Shaping a nanobody against a bacterial mRNA interferase

A tryptophan, flanked by a lysine and a leucine, is the only aromatic residue in the site considered here. It belongs to the target, a bacterial mRNA interferase.

The target sequence was: MAEIEIWRGDIVLVDLSGALGGEKKNDASIGARPCVVVQNDGGNRASPLTIVAPLNDAKQYKGYPTQVQVTPQDGVQKDCIVDCGHLRNIDRDARIQKWLGRLSAAAMTRVNEALKASLGL

The starting nanobody was: QVQLVESGGGSVQAGGSLRLSCAASGKTDSIYRMGWFRQAPGKEREGVAALFTETGRTYYADSVKGRFTVSLDNAKNTVYLQMNSLKPEDTALYYCAAWDVTGIDGGGVFIKEYWGQGTQVTVSA

Backbone model:
Amino acid sequence: MAEIEIWRGDIVLVDLSGALGGEKKNDASIGARPCVVVQNDGGNRASPLTIVAPLNDAKQYKGYPTQVQVTPQDGVQKDCIVDCGHLRNIDRDARIQKWLGRLSAAAMTRVNEALKASLGL
Amino acid sequence: QVQLVESGGGSVQAGGSLRLSCAASGKTDSIYRMGWFRQAPGKEREGVAALFTETGRTYYADSVKGRFTVSLDNAKNTVYLQMNSLKPEDTALYYCAAWDVTGIDGGGVFIKEYWGQGTQVTVSA
């Protein structure tokens, strides 16, 4: 079981790489990305898997309803985008490397709407 | 802001054991990964073992798997490398390294890297 307890709205550093080739050399954080936990907390307690939405550079904003703009007031150091169009199902213990913080409640309200758009709800 | 001090190096005959220590001091609470690297004369520095401090997950170079164990003592902010079944090829200067994430930067993160001065391990045939 993971030592880190994760909650919906947490920002975590996630290894999204498919290959492990670079990890053996000096285990750099190449391929690790900040992501927002979007899975409900019942699932986060009961399952070794969770669902994350990656953060992207603010310059990748295209106005899609699946993209949420966030700012330092929301818990990041620079403007960026929560990409609810590219959700990932991940193994928590294998892929999460560090807890980075939490998104603001206001940002998570907007993430909720982006998730509805992404999933056709 | 983080200082790393290695100790425990020395000379040992092949088949012997040594335990290296790396004491971390300063602002250590945000370090998420610590590891051991080594460099033999005339060779490139190579990764040996690593540990993610928040999860306990470990990684090993193929050449040391089954012989070396990395561990962390949170109370002392100290990472250890237990080296068993030592071979002459393990002779090298061993460095401790640590990584800190200092912020989220768009789709990436800011990373700060710290290194110790190294401790010599010599394995005689």
């Amino acid at each position: 079981m993971a030592e880190i307890e994760i909650w919906r709205g947490d920002i975590v550093l996630v290894d999204l790489s498919g290959a492990l080739g670079g990890e053996k050399k000096n285990d750099a954080s190449i391929g690790a990305r900040p992501c927002v936990v979007v899975q409900n907390d019942g699932g986060n307690r009961a399952s070794p898997l969770t669902i994350v939405a990656p953060l992207n550079d603010a310059k990748q904003y295209k106005g899609y309803p699946t993209q949420v703009q966030v700012t330092p007031q929301d818990g990041v150091q620079k403007d960026c985008i929560v990409d609810c169009g590219h959700l990932r199902n991940i193994d928590r213990d294998a892929r999460i490397q560090k807890w980075l913080g939490r998104l603001s409640a206001a940002a998570m309200t907007r993430v909720n709407e982006a998730l509805k758009a992404s999933l056709g709800l | 802001q983080v200082q790393l001090v290695e100790s425990g190096g020395g000379s040992v005959q092949a088949g012997g054991s040594l335990r290296l220590s790396c004491a971390a001091s300063g602002k250590t609470d945000s370090i998420y990964r610590m590891g051991w690297f080594r460099q033999a004369p005339g060779k490139e520095r190579e990764g040996v073992a690593a540990l993610f401090t928040e999860t306990g997950r470990t990684y090993y170079a193929d050449s040391v798997k089954g012989r070396f164990t990395v561990s962390l003592d949170n109370a002392k902010n100290t990472v250890y490398l237990q080296m068993n079944s030592l071979k002459p090829e393990d002779t090298a200067l061993y460095y401790c390294a640590a990584w800190d994430v200092t912020g989220i930067d768009g789709g990436g993160v800011f990373i700060k890297e710290y290194w110790g001065q190294g401790t010599q391990v010599t394995v005689s045939a």

All structures and effects described here came from computation, and none was measured at the bench. Numbering runs sequentially along each chain and follows no antibody scheme. Every swap was made in the binder, and each variant was built on and compared with the running best.

The first variant combined Ser30→Leu and Arg33→Ile in CDR1 with Gly108→Ile and Val109→Thr in CDR3. The starting nanobody had no reliable placement on the target, so the old residues had no assignable partners. The predicted effect was negative. The variant could not be placed either, leaving the loss unexplained.

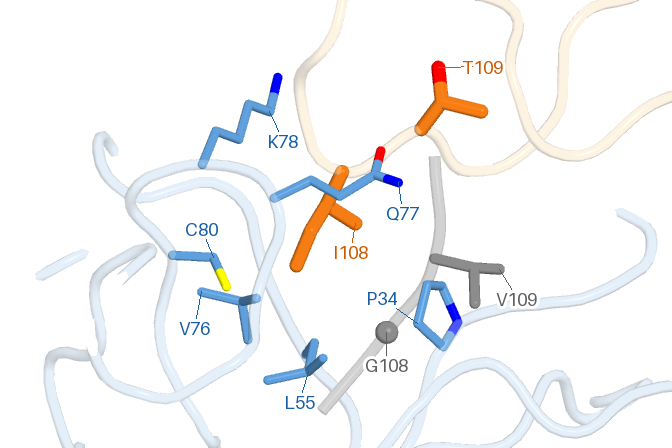
Gly108→Ile and Val109→Thr near target Pro34, Leu55 and Val76, with the old binder laid onto the new pose, old side chains gray, new ones orange and target residues blue. The close-ups each come from a single predicted structure, whose polar contacts are dashed; a bond that most other predictions lack is treated as absent in the text.

Tyr32→Phe removed a CDR1 hydroxyl, while Gly107→Tyr put a ring on a flexible CDR3 position. The pair was expected to hurt, and the binding mode stayed uncertain.

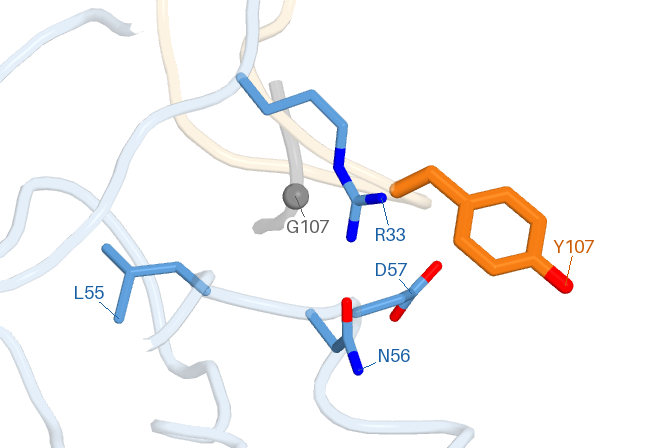
Gly107→Tyr with target Arg33, Leu55, Asn56 and Asp57.

Gly107→Tyr was then paired with Glu54→Gln, which neutralized a charge in CDR2. This was predicted to destabilize the complex, again without a trustworthy model of the contacts.

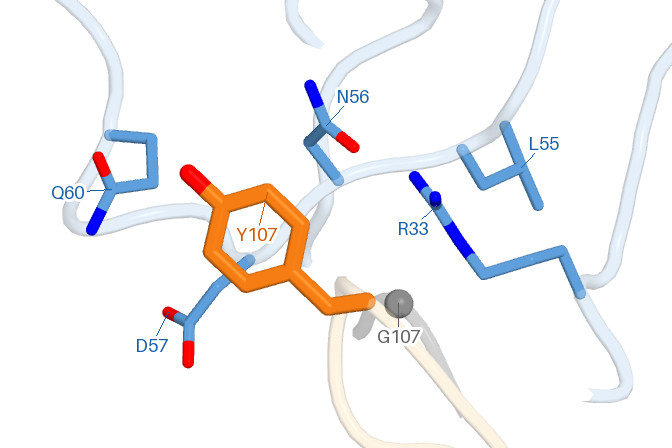
Gly107→Tyr with target Arg33, Asp57 and Gln60.

Next came Tyr32→Glu and Phe52→Leu, removing rings from CDR1 and CDR2, with Gly106→Trp and Gly107→Leu adding bulk to CDR3. The predicted effect was negative. No dependable pose emerged to show why.

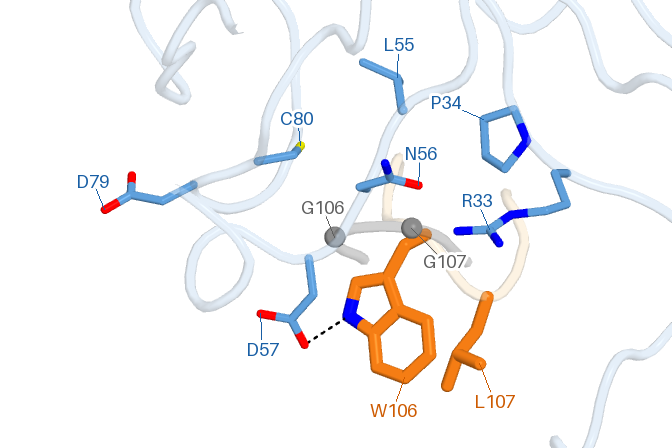
Gly106→Trp and Gly107→Leu near target Pro34, Leu55, Asp57 and Cys80.

Ser30→Gly, Arg33→Lys, Thr55→Ser and Ile104→Leu spread modest chemical changes across all three loops. Together they were expected to hurt. The pose remained unresolved, and the starting design was still the running best.

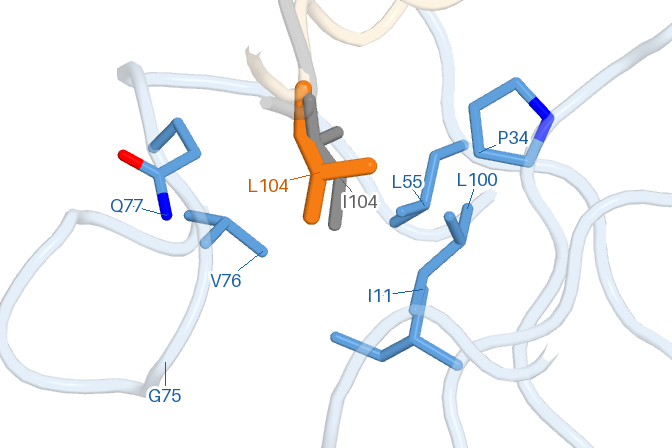
Ile104→Leu among target Ile11, Pro34, Val76 and Leu100.

Another variant joined Glu54→Gln and Thr55→Leu in CDR2 to Ile104→Phe and Phe110→Lys in CDR3, all at positions without known partners. It was predicted to stabilize the complex and became the running best. Binder Gln54 hydrogen-bonded to the backbone of target Trp99, and binder Leu55 lay against target Ile4, Ile96 and Gln97. Binder Phe104 occupied a pocket lined by target Ile11, Pro34, Leu55, Val76, Gln77 and Leu100, its backbone hydrogen-bonding to that glutamine. Binder Lys110 found no lasting partner. Covering two largely nonpolar patches probably helped, though no single swap could be credited.

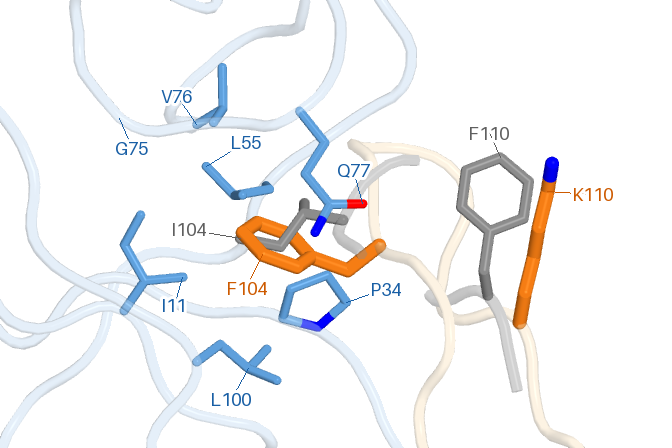
Ile104→Phe and Phe110→Lys, with target Ile11, Pro34, Leu55, Val76 and Leu100.

Leu55→Phe and Phe104→Trp enlarged the residues on those patches, and Tyr59→Asp replaced a CDR2 ring resting on target Lys25. The predicted effect was strongly positive, and all three were carried forward. Binder Phe55 kept the leucine's partners and also reached target Ile6 and Lys98. Binder Trp104 retained the same pocket and backbone bond, Asp59 made no steady contact, and Ile111 now met target Ser29. The larger aromatics likely filled their sites more completely.

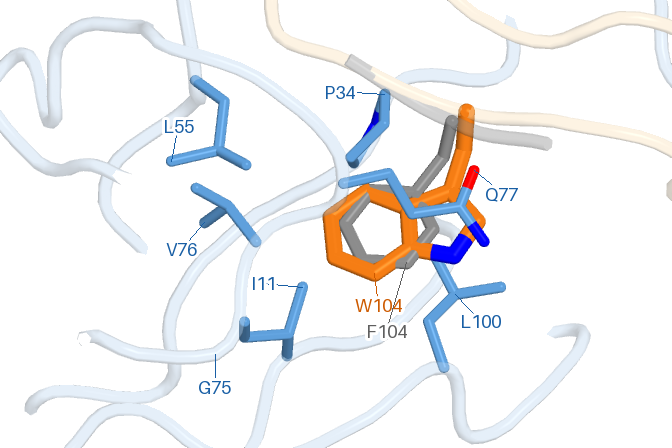
Phe104→Trp among target Ile11, Pro34, Leu55, Gln77 and Leu100.

Phe52→Thr, Gly56→Tyr and Val101→Trp followed. The phenylalanine had leaned on target Gln97, the glycine backbone had bonded to target Glu3, and the valine had touched target Lys98. The set was predicted to destabilize the complex severely. Binder Thr52 kept its partner and Trp101 reached target Leu13, Pro34 and Leu100, but binder Tyr56 only grazed target Met1. The nanobody shifted, bringing its Arg57 onto the target's N-terminus while its Gln54 lost both packing and a backbone bond with target Ile4. The added bulk may have pushed CDR2 out of register.

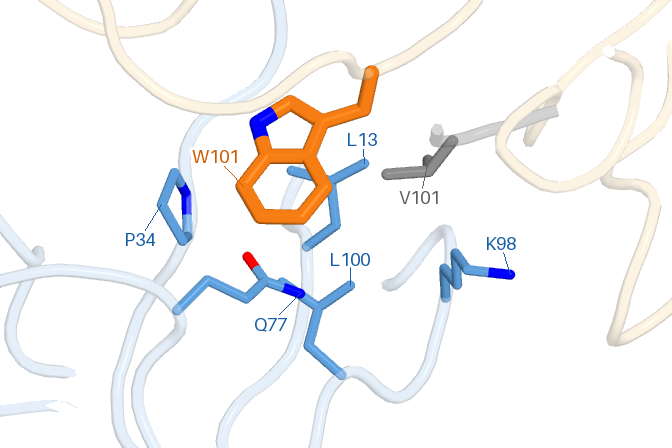
Val101→Trp with target Leu13, Pro34, Lys98 and Leu100.

Phe55→Trp enlarged the ring on the target's isoleucine patch, and Gly107→Tyr replaced a residue that brushed target Arg33 and Asp57. This variant was expected to hurt. The tyrosine packed against and hydrogen-bonded to target Asp57, while the tryptophan gained target Trp99 but lost Ile6 and Gln97. Binder Gln54 again lost its backbone bond to target Ile4, suggesting that an indole was too large for the neighboring position.

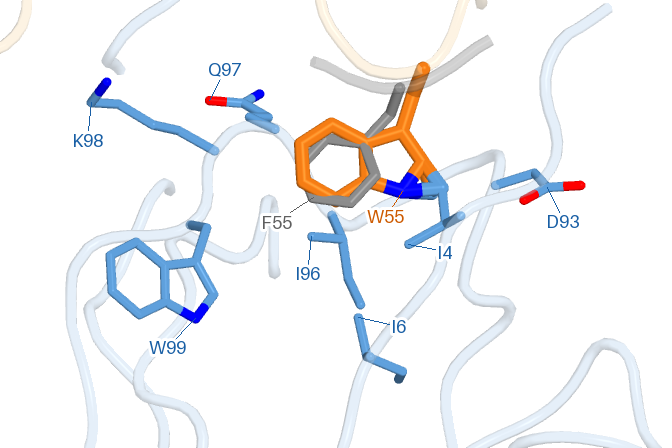
Phe55→Trp with target Ile4, Ile6, Ile96 and Trp99.

Tyr32→Asp, Phe52→Asn, Phe55→Met and Glu113→Val were tried together. The tyrosine had covered target Leu13, Gln97 and Lys98, both phenylalanines had also touched that glutamine, and the glutamate had skimmed target Asn26. The predicted effect was strongly negative. Binder Asp32 formed a salt bridge with target Lys98, binder Asn52 bonded to target Gln97, and binder Val113 met target Ala28. However, the pose moved and the methionine touched only target Ile4 and Asp93. Polar links apparently could not replace broad aromatic packing, perhaps because polar groups must shed water to form them.

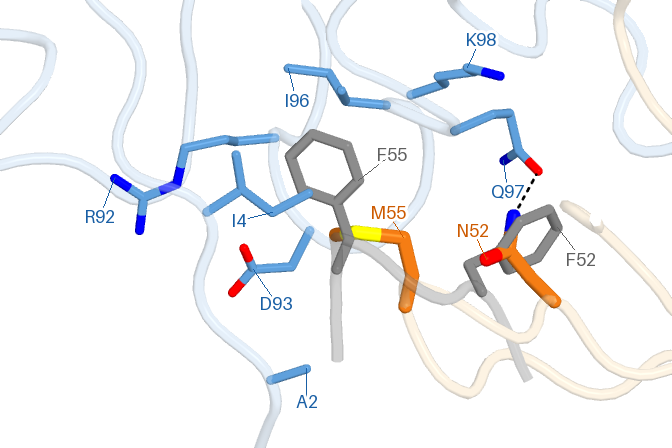
Phe55→Met and Phe52→Asn near target Ile4, Asp93, Ile96 and Gln97.

Asp105→Tyr and Glu113→Ile removed two CDR3 acids, the first salt-bridged to target Lys78 and the second just reaching target Asn26. The pair was expected to help and gave the new running best. The tyrosine only brushed target Pro34 and Lys78, and the isoleucine had no stable partner, so their own contacts did not explain the gain. Elsewhere, a backbone bond from binder Gly107 to target Leu55 replaced one from binder Gly106 to target Asp57, and framework Asn74 met target Ala2. The loop may have settled more favorably.

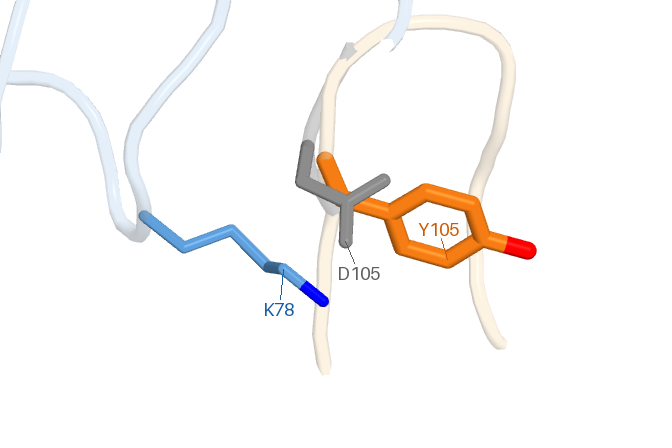
Asp105→Tyr beside target Lys78.

Phe55→Leu, Asp59→Tyr and Trp104→Phe restored earlier residues at the isoleucine patch, a noncontacting position and the pocket, respectively. They were predicted to destabilize the complex greatly. The leucine lost target Ile6 and Lys98, and the tyrosine barely reached target Gly21 and Asn26. The phenylalanine kept all the pocket partners, though presumably with a looser fit.

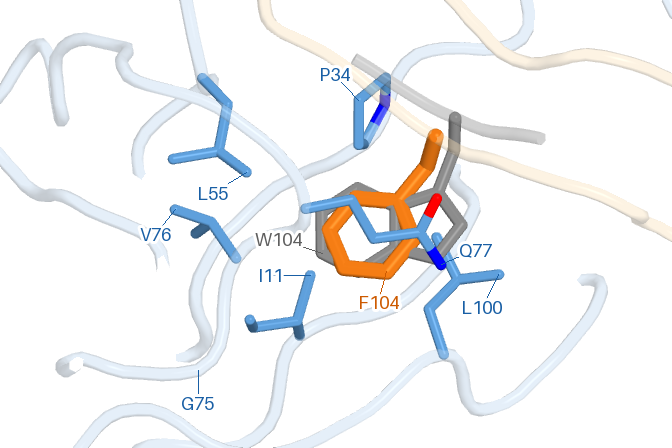
Trp104→Phe among target Ile11, Pro34, Val76 and Leu100.

Phe55→Leu and Asp59→Tyr were then made with binder Trp104 left in its pocket. The predicted effect was negative. The leucine again missed target Ile6 and Lys98, a plausible cost, and the tyrosine grazed target Ala94. The previous variant differed only by Trp104→Phe and fared worse, which suggested that the indole mattered even though both rings touched the same residues.

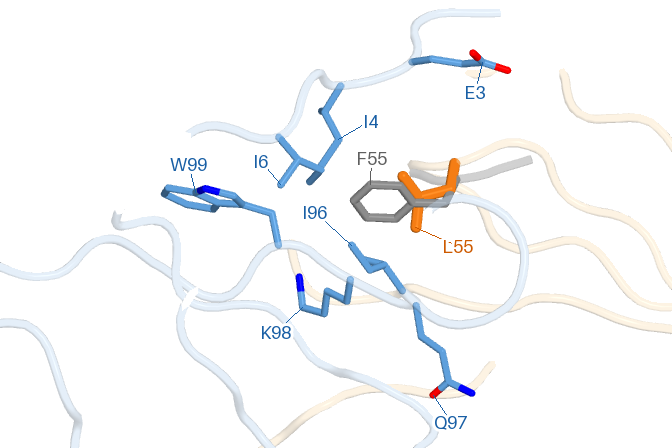
Phe55→Leu with target Ile4, Ile6, Ile96 and Lys98.

Phe52→Leu changed the ring lying on target Gln97, alongside Trp104→Phe in the pocket. This was expected to hurt badly. Both new residues kept their predecessors' partners, but the nanobody moved, its Gln54 losing the backbone bond to target Ile4 and its Phe55 leaving target Ile6. The smaller side chains may have braced the pose less well.

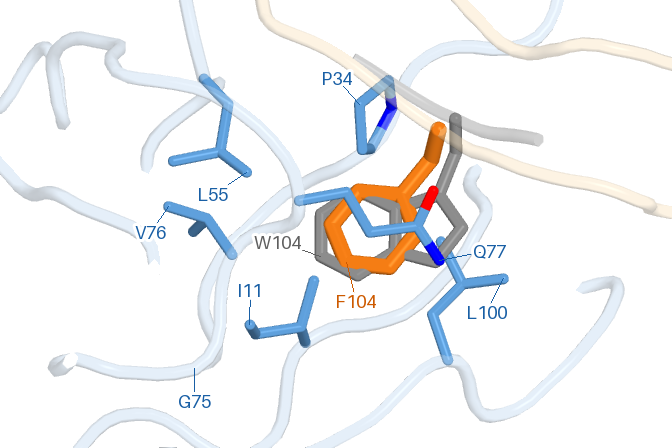
Trp104→Phe with target Pro34, Leu55, Gln77 and Leu100.

In Asp59→Tyr, Tyr105→Asp and Gly107→Tyr, the outgoing aspartate had no partner, the tyrosine lightly touched target Pro34 and Lys78, and the glycine bonded to the backbone of target Leu55. The combination was predicted to destabilize the complex. Binder Tyr59 stayed free, and Asp105 met target Lys78 without regaining the salt bridge. Binder Tyr107 bonded to target Asp57 in place of the glycine's backbone link, possibly a poor trade.

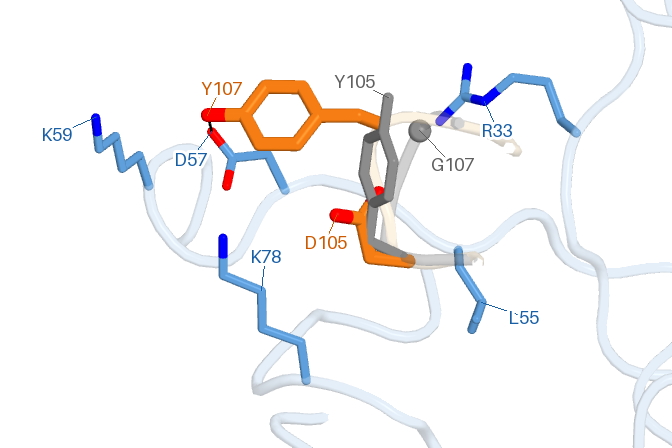
Gly107→Tyr and Tyr105→Asp near target Leu55, Asp57 and Lys78.

Ser30→Thr, Asp59→Asn, Gly106→Ser and Gly108→Val altered peripheral positions. The serine had grazed target Lys98, the aspartate nothing, the first glycine target Leu55 through Asp57 and Cys80, and the second target Pro34. The predicted effect was negative. Of the new residues, only Ser106 packed appreciably, against target Asn56. Despite gains elsewhere, binder Phe55 lost target Ile4, so stiffening CDR3 may have disturbed the wider fit.

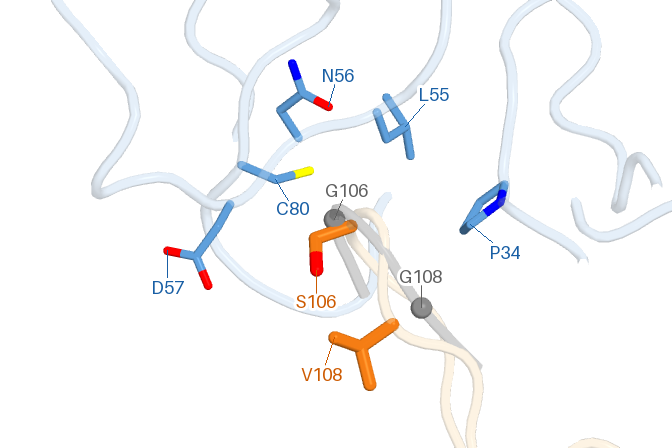
Gly106→Ser and Gly108→Val near target Pro34, Leu55 and Asn56.

Phe55→Leu, Trp104→Phe and Tyr105→Asp changed the residues on the isoleucine patch, in the pocket and beside target Lys78. They were expected to hurt considerably. The leucine covered less of its patch, the phenylalanine kept the pocket contacts, and the aspartate packed against the lysine. The CDR3 backbone bond switched back from target Leu55 to Asp57. Thinner packing at both anchors was again a likely cause.

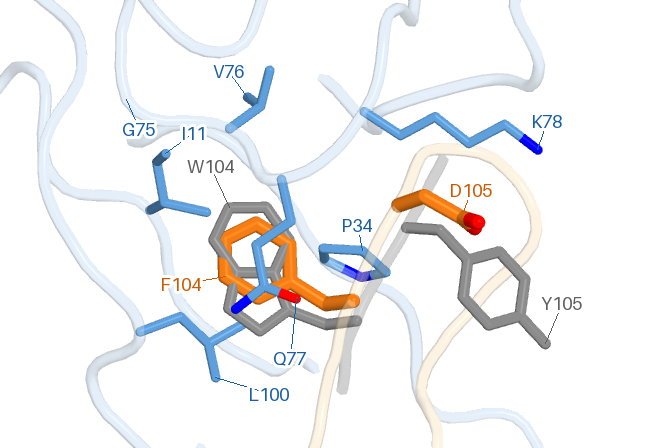
Trp104→Phe and Tyr105→Asp with target Pro34, Val76, Lys78 and Leu100.

The overall best was the variant that introduced Asp105→Tyr and Glu113→Ile. Relative to the start, it also carried Glu54→Gln, Thr55→Phe, Tyr59→Asp, Ile104→Trp and Phe110→Lys. It was predicted to form a far more stable complex, with a confidently modelled interface.

Its sequence was: QVQLVESGGGSVQAGGSLRLSCAASGKTDSIYRMGWFRQAPGKEREGVAALFTQFGRTDYADSVKGRFTVSLDNAKNTVYLQMNSLKPEDTALYYCAAWDVTGWYGGGVKIKIYWGQGTQVTVSA

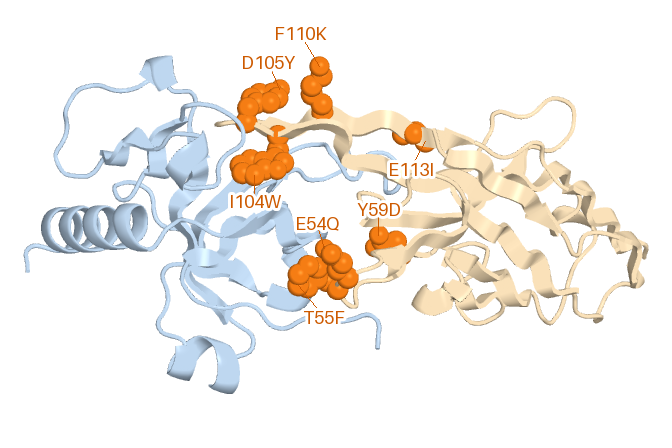
The whole final complex, with the target pale blue, the binder pale orange and side chains that differ from the start as orange spheres.

The predictions favored two aromatic anchors on the binder: tryptophan at 104, in the pocket around target Ile11, Pro34 and Leu100, and phenylalanine at 55, across target Ile4, Ile6 and Ile96. The tryptophan had the cleaner evidence, since position 55 never changed alone. Around them, the preferred model had binder Tyr32 and Phe52 on target Gln97, binder Gln54 bonded to the backbones of target Ile4 and Trp99, and binder Arg57 salt-bridged to target Asp15. Glycines at binder 56 and 107 supplied backbone bonds, and uncharged residues at 105 and 113 were favored as a pair. The predictions disfavored combinations that shrank either anchor, enlarged position 55 to tryptophan, stripped the supporting rings or replaced the glycines at 56 and 106 to 108, even when a new hydrogen bond or salt bridge appeared in return.